A nanobody against bacterial ribosomal protein uL24

The starting design was a nanobody modelled against uL24, a protein of the large subunit of the bacterial ribosome. All structures and binding outcomes here are computed predictions, with no affinity measurements behind them.

Target sequence: MHVKKGDSIIVLTGEDRGKTGRVLLTIPKRNRVIVEGINFVIRHTRPTQTSPQGGRIQKEAPIHASNVRVISEG

Starting nanobody: EVQLVESGGGLVQPGGSLRLSCTASGMIINIEMMGWYRQAPGNQRELAATILGGGVPVYADSVKGRFTISRDKNTVYLQMNSLKPEDTAVYYCHLDIRVGSYGNKQYWGQGTQVTVSS

Computed backbone of the complex, before any changes:
């Protein structure tokens, strides 16, 4: 994998094409990375006694490393 | 093989303008990025501006609003306006092409000095 935690990257494809961000985490086994500010998804949290409806949060989801290029090493 | 021929650069006063150009010679297909990186003394080389395949321009925050990148076939131009001393750097033409399904190849120019000084 050509990308490591702390690198700044540019997204080459998809909805986030042209966006830049810092790599928060790498997932080498799946050739994926999590990049700050890129590929937000909505995650529904489970209902609990104190929050019976659960909740919604936005969080960066993994993207494939082949779809990014390193523009600055961290 | 692909060769990048750069022109432009030089010495200007703060607030001045320069226009860089770079032409790629040879057969160029599957362009992913074509644009400019810059490197000031003691710093890492950083992206200044690039055009992605399909014509989407991307700028570093430090140059946004002052630099304009454009591409005509195999030639990329960087119009640099409102130049500041912190823009002083060697500017390198950069080309990234996709090779096959999963690979890429990068080409770099020799670099051209831009100096912004009173």
């Amino acid at each position: 994998m050509h990308v490591k935690k702390g690198d700044s990257i540019i997204v080459l494809t998809g909805e986030d094409r042209g966006k830049t961000g810092r790599v928060l985490l790498t997932i080498p086994k799946r050739n994926r990375v999590i990049v700050e500010g890129i590929n937000f998804v909505i995650r529904h949290t489970r209902p609990t006694q104190t929050s019976p409806q659960g909740g919604r949060i936005q969080k960066e989801a993994p993207i494939h490393a082949s779809n990014v290029r390193v523009i600055s090493e961290g | 093989e692909v060769q990048l021929v750069e022109s432009g650069g030089g010495l200007v006063q703060p607030g001045g303008s320069l226009r860089l150009s770079c032409t790629a010679s040879g057969m160029i297909i599957n362009i992913e990025m074509m644009g400019w990186y810059r490197q000031a003394p003691g710093n890492q080389r950083e992206l200044a501006a690039t055009i992605l395949g399909g014509g989407v321009p991307v700028y570093a925050d430090s140059v946004k609003g002052r630099f304009t990148i454009s591409r005509d076939k195999n030639t990329v131009y960087l119009q640099m306006n409102s130049l500041k001393p912190e823009d002083t750097a060697v500017y390198y033409c950069h080309l990234d092409i996709r090779v096959g399904s999963y690979g890429n190849k990068q080409y770099w120019g020799q670099g051209t000095q831009v100096t912004v000084s009173s």

Residues are numbered sequentially along each chain, without an antibody numbering scheme. In the starting model, binder M33 in CDR1 packed against target I10, L12 and R69. In CDR2, L52 lay against target I10 and R17, the backbone of G53 hydrogen-bonded to R17, and V58 touched target I10 and G18. In CDR3, D96 formed a salt bridge with target R69, and both D96 and N104 packed against that arginine. Framework L47 rested on target I71. A script chose the edits, applying each set to the running best.

The first design carried I29S+G103S+N104P, in CDR1 and CDR3. Predicted binding was essentially unchanged. Positions 29 and 103 had no steady target contact before or after, and proline packed on target R69 as asparagine had. Elsewhere, binder Y37 gained a hydrogen bond to the backbone of target V70, and binder Q44 one to target E73, with no net benefit. The starting design remained the running best.

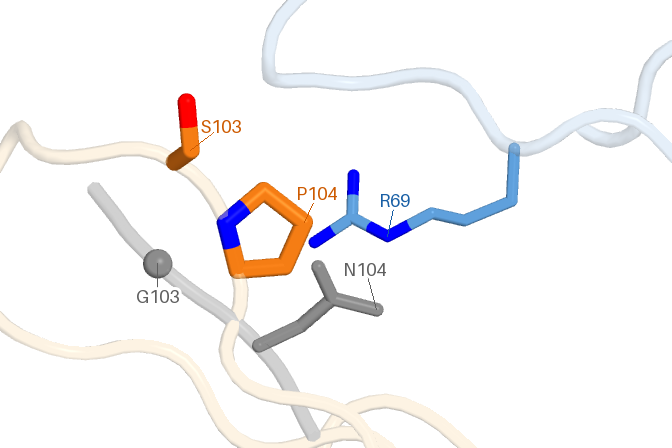
N104P and G103S near target R69, with old side chains in gray, new ones in orange and target residues in blue. These views use one predicted model apiece and draw its polar contacts as dashes; the description keeps to bonds found in a majority of the models.

G53S+V58L+N104S was predicted to bind more weakly. All three positions had touched the target, at R17, at I10 and G18, and at R69 respectively. The variant had no reliable placement, so its contacts could not be read and no single edit could be blamed. The set was dropped.

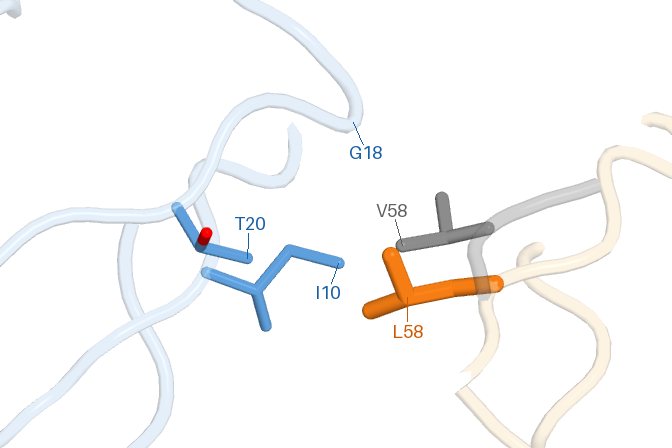
V58L with target I10, G18 and T20.

With G53S+S101A+Y102H, predicted binding improved. S53 kept the backbone hydrogen bond to target R17 and added hydrogen bonding that glycine, lacking a side chain, could not offer. CDR3 positions 101 and 102 had no steady target contact in either form. The serine was a plausible source of the gain, though it was not tested alone. All three edits entered the running best.

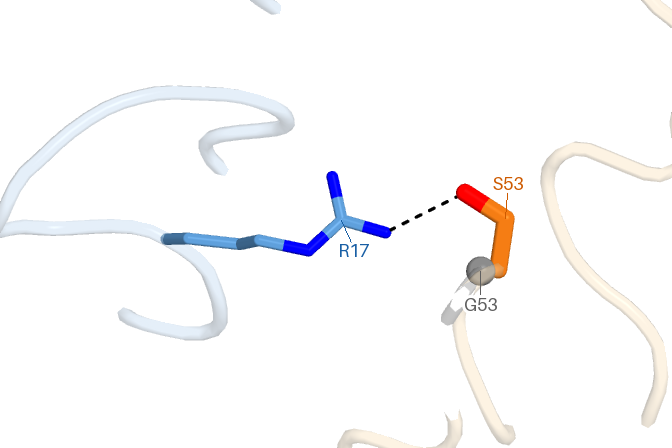
G53S beside target R17.

L52A, in CDR2, sharply reduced predicted binding and was discarded. Leucine had packed against target I10 and R17, whose side chain offers a nonpolar stretch below its charged tip. With alanine, no convincing complex emerged, suggesting that a methyl group was too small to cover this patch.

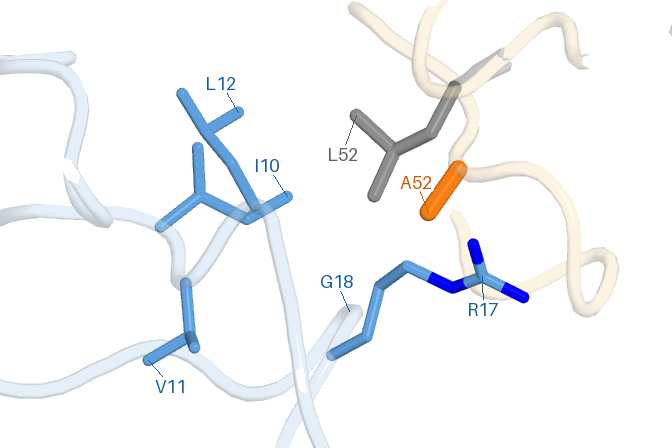
L52A with target I10, V11, L12, R17 and G18.

The design with T50Q, also in CDR2, was predicted to bind more weakly. Threonine had only grazed target I10, and the variant's position on the target was uncertain. A longer polar side chain may have been hard to fit beside that isoleucine. T50 was retained.

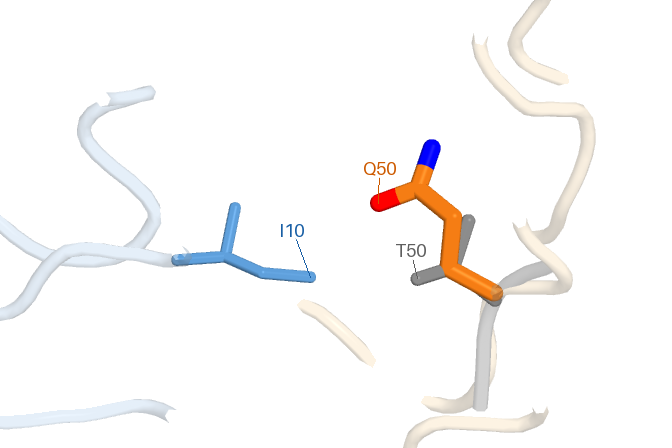
T50Q next to target I10.

G103S on its own reduced predicted binding and was not kept. This CDR3 glycine had only brushed target R69, and the serine variant gave no dependable model of the complex. The contacts did not explain the loss.

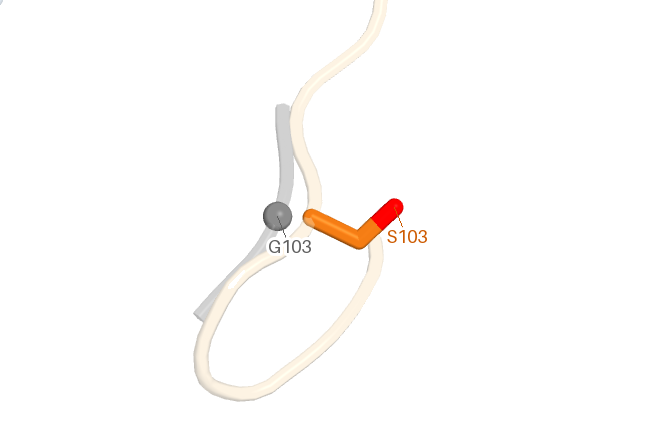
G103S laid onto the earlier design's pose, with no target residue close enough to be drawn.

For L52D, predicted binding was greatly reduced. Aspartate might in principle pair with target R17, but it replaced leucine's packing on I10 and R17 with a short, charged group, and no clear binding arrangement was found. As with alanine, the likely problem was lost nonpolar bulk. Leucine stayed.

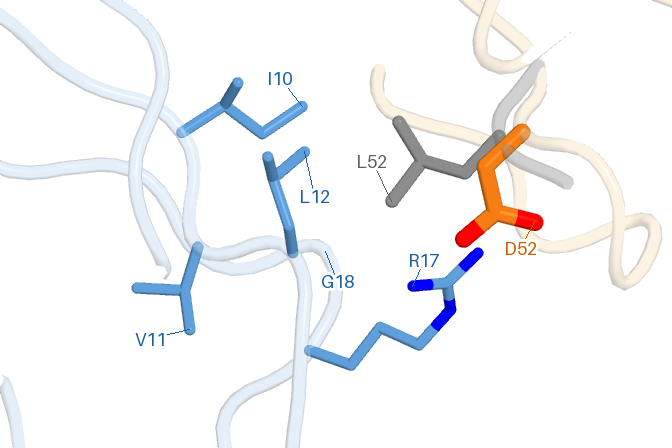
L52D laid onto the earlier design's pose, with target I10, V11, L12, R17 and G18.

L52S+S53N+G103L was predicted to bind far more weakly. It replaced the leucine on target I10 and R17, the serine bonded to R17 and the glycine near R69, and the variant could not be placed with confidence. The loss fitted the earlier results at position 52, although the other edits could have contributed. None was carried forward.

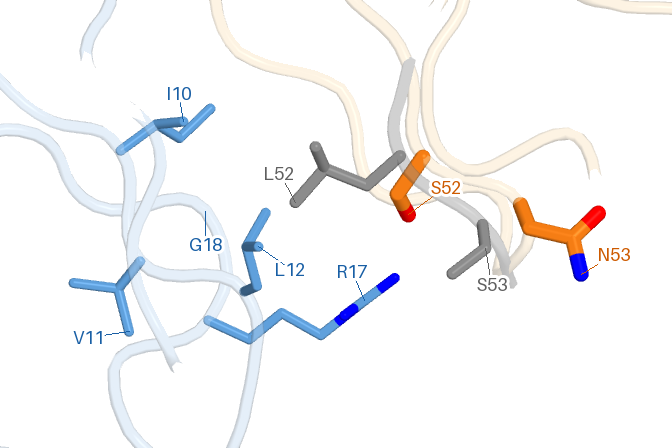
L52S and S53N laid onto the earlier design's pose, with target I10, V11, L12, R17 and G18.

N104F, in CDR3, greatly improved predicted binding. Asparagine had packed only on target R69, whereas phenylalanine reached both R69 and target H2. Binder D96 also packed against R69 in this model. An aromatic ring can lie against the flat groups of arginine and histidine, which probably suited this site. The design became the running best.

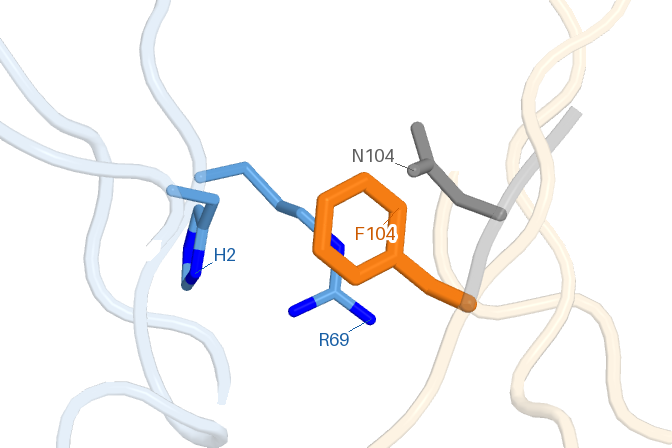
N104F with target H2 and R69.

Under G54L+D96L+F104D, predicted binding fell steeply. G54 in CDR2 had been in marginal contact with target R17, D96 had supplied the salt bridge to R69, and F104 had packed on H2 and R69. No trustworthy complex remained. The aspartate at 104 evidently did not make up for the other changes, whose separate costs were unknown. The running best stood.

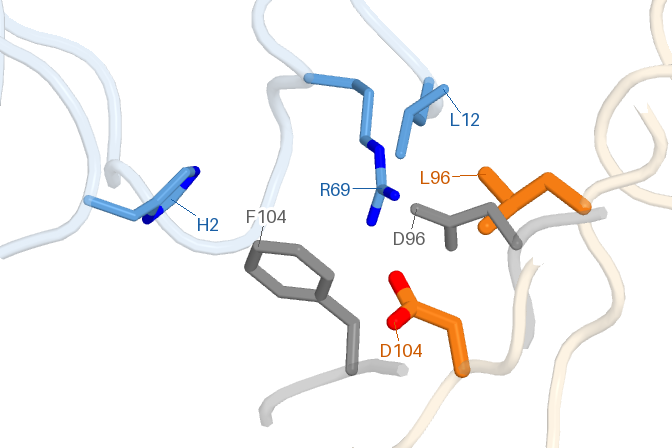
D96L and F104D with target H2, L12 and R69.

G103W left predicted binding about the same. Glycine had just skimmed target R69, and tryptophan made no steady contact. Elsewhere, binder E32 gained packing on target L12, binder Y37 hydrogen-bonded to the backbone of target V70, and binder L47 formed a backbone-to-backbone hydrogen bond with target I71. Binder V58 lost its contact with G18. The large ring was apparently tolerated without being useful, and the edit was not adopted.

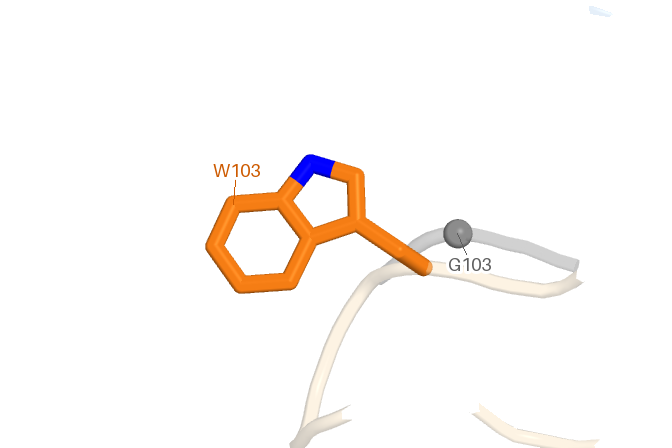
G103W, with no target residue close enough to be drawn.

The F104Y design was predicted to bind more weakly. Tyrosine still packed on target R69 but lost H2, perhaps because its hydroxyl shifted the ring. The hydrogen bonds from Y37 and L47 appeared here too, along with one from binder H102 to target S66, but they did not compensate. Phenylalanine was kept.

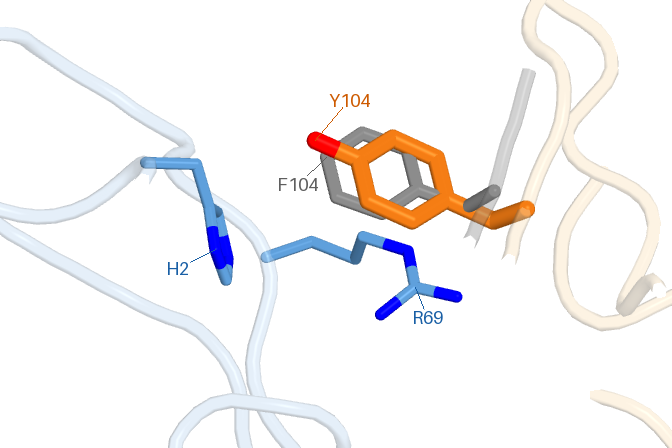
F104Y with target H2 and R69.

M33D+S53T+V58S reduced predicted binding by a wide margin. M33 had packed on target I10, L12 and R69, S53 had bonded to R17, and V58 had covered I10 and G18. The variant had no well-defined position. Putting small polar groups at two nonpolar contacts was a likely cause, though the edits were not separated. The set was rejected.

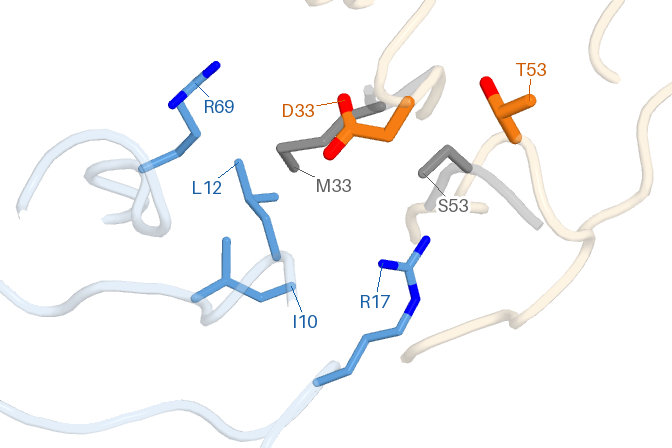
M33D and S53T laid onto the earlier design's pose, with target I10, L12, R17 and R69.

With F104Q, the nanobody was predicted to bind much more weakly. Glutamine kept the packing on target R69 but not on H2, and binder M33 lost its contact with target L12. Together with the asparagine and tyrosine results, this suggested that position 104 did best when it engaged both H2 and R69. F104 remained.

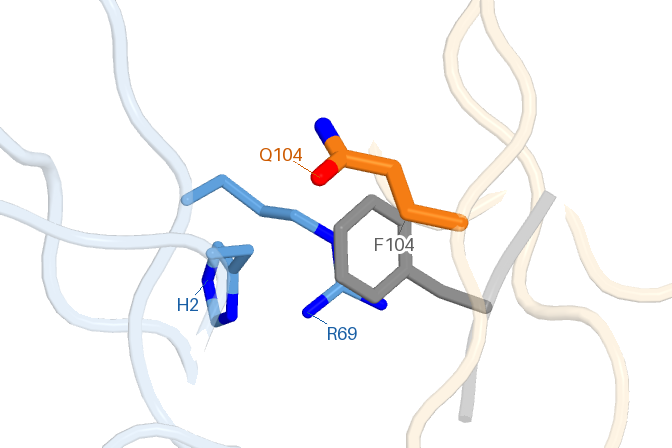
F104Q with target H2 and R69.

G103S, now made next to F104, improved predicted binding and joined the running best. Serine gave up glycine's faint contact with target R69 and made no steady contact of its own. The E32, Y37 and L47 contacts seen with G103W appeared again, and V58 again lost G18. Since those same shifts had brought no gain with tryptophan, they did not fully explain the result. The same edit had been unfavorable next to N104, so its effect may have depended on the shape of the surrounding loop.

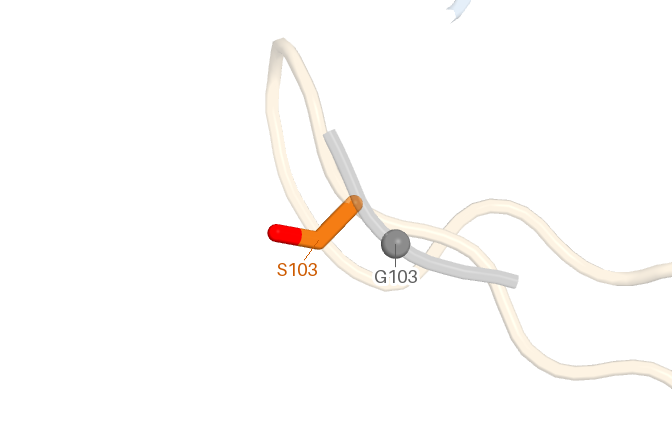
G103S, with no target residue near enough to be shown.

For E32D+L52R+V58Y, predicted binding was strongly reduced. E32 in CDR1 had packed on target L12, L52 on I10 and R17, and V58 on I10. The variant found no credible placement. Arginine at 52 would bring a like charge near target R17, and tyrosine might crowd I10, but neither effect was isolated. These edits were dropped.

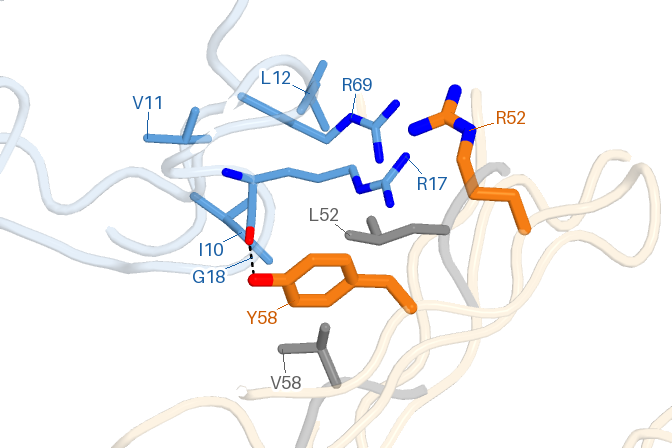
L52R and V58Y with target I10, V11, L12, R17, G18 and R69.

The best design overall carried G53S+S101A+Y102H+G103S+N104F. It was predicted to bind far more tightly than the start, with a confidently modelled interface.

Final nanobody: EVQLVESGGGLVQPGGSLRLSCTASGMIINIEMMGWYRQAPGNQRELAATILSGGVPVYADSVKGRFTISRDKNTVYLQMNSLKPEDTAVYYCHLDIRVGAHSFKQYWGQGTQVTVSS

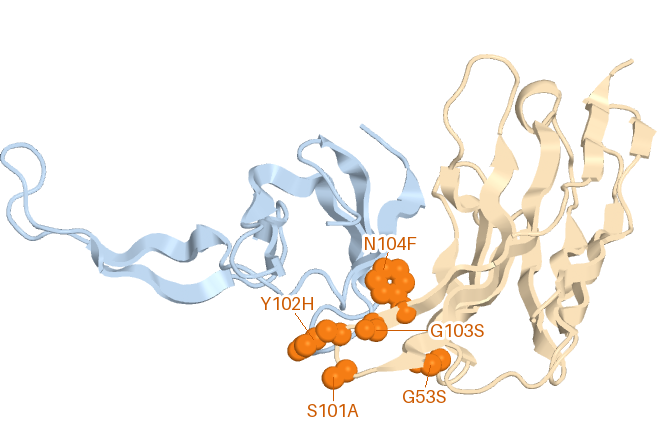
The final complex, with the target in pale blue, the binder in pale orange and side chains that differ from the start as orange spheres.

The predictions favored nonpolar cover for target I10 and L12, supplied by binder M33, L52 and V58, with E32 also packing on L12. Leucine at 52 had the clearest support, since every design that replaced it fared much worse. Beside it, a small hydrogen-bonding serine at 53 appeared to suit target R17. Around target R69, the favored arrangement paired an acidic D96 with a phenylalanine at 104 that also reached H2, preceded by serine at 103.

In the final model, framework Y37 and L47 packed on target I71 and hydrogen-bonded to the backbone of V70 and I71. Binder H102 contacted target H64 and S66, while binder R98 hydrogen-bonded to the S66 backbone and N67, despite lying near the like charge of R69. The predictions argued against shrinking or charging position 52, putting glutamine at 50, or exchanging F104 for tyrosine or glutamine. Less directly, from combined edits, they also disfavored polar replacements at 33 and 58 and removal of the D96 salt bridge.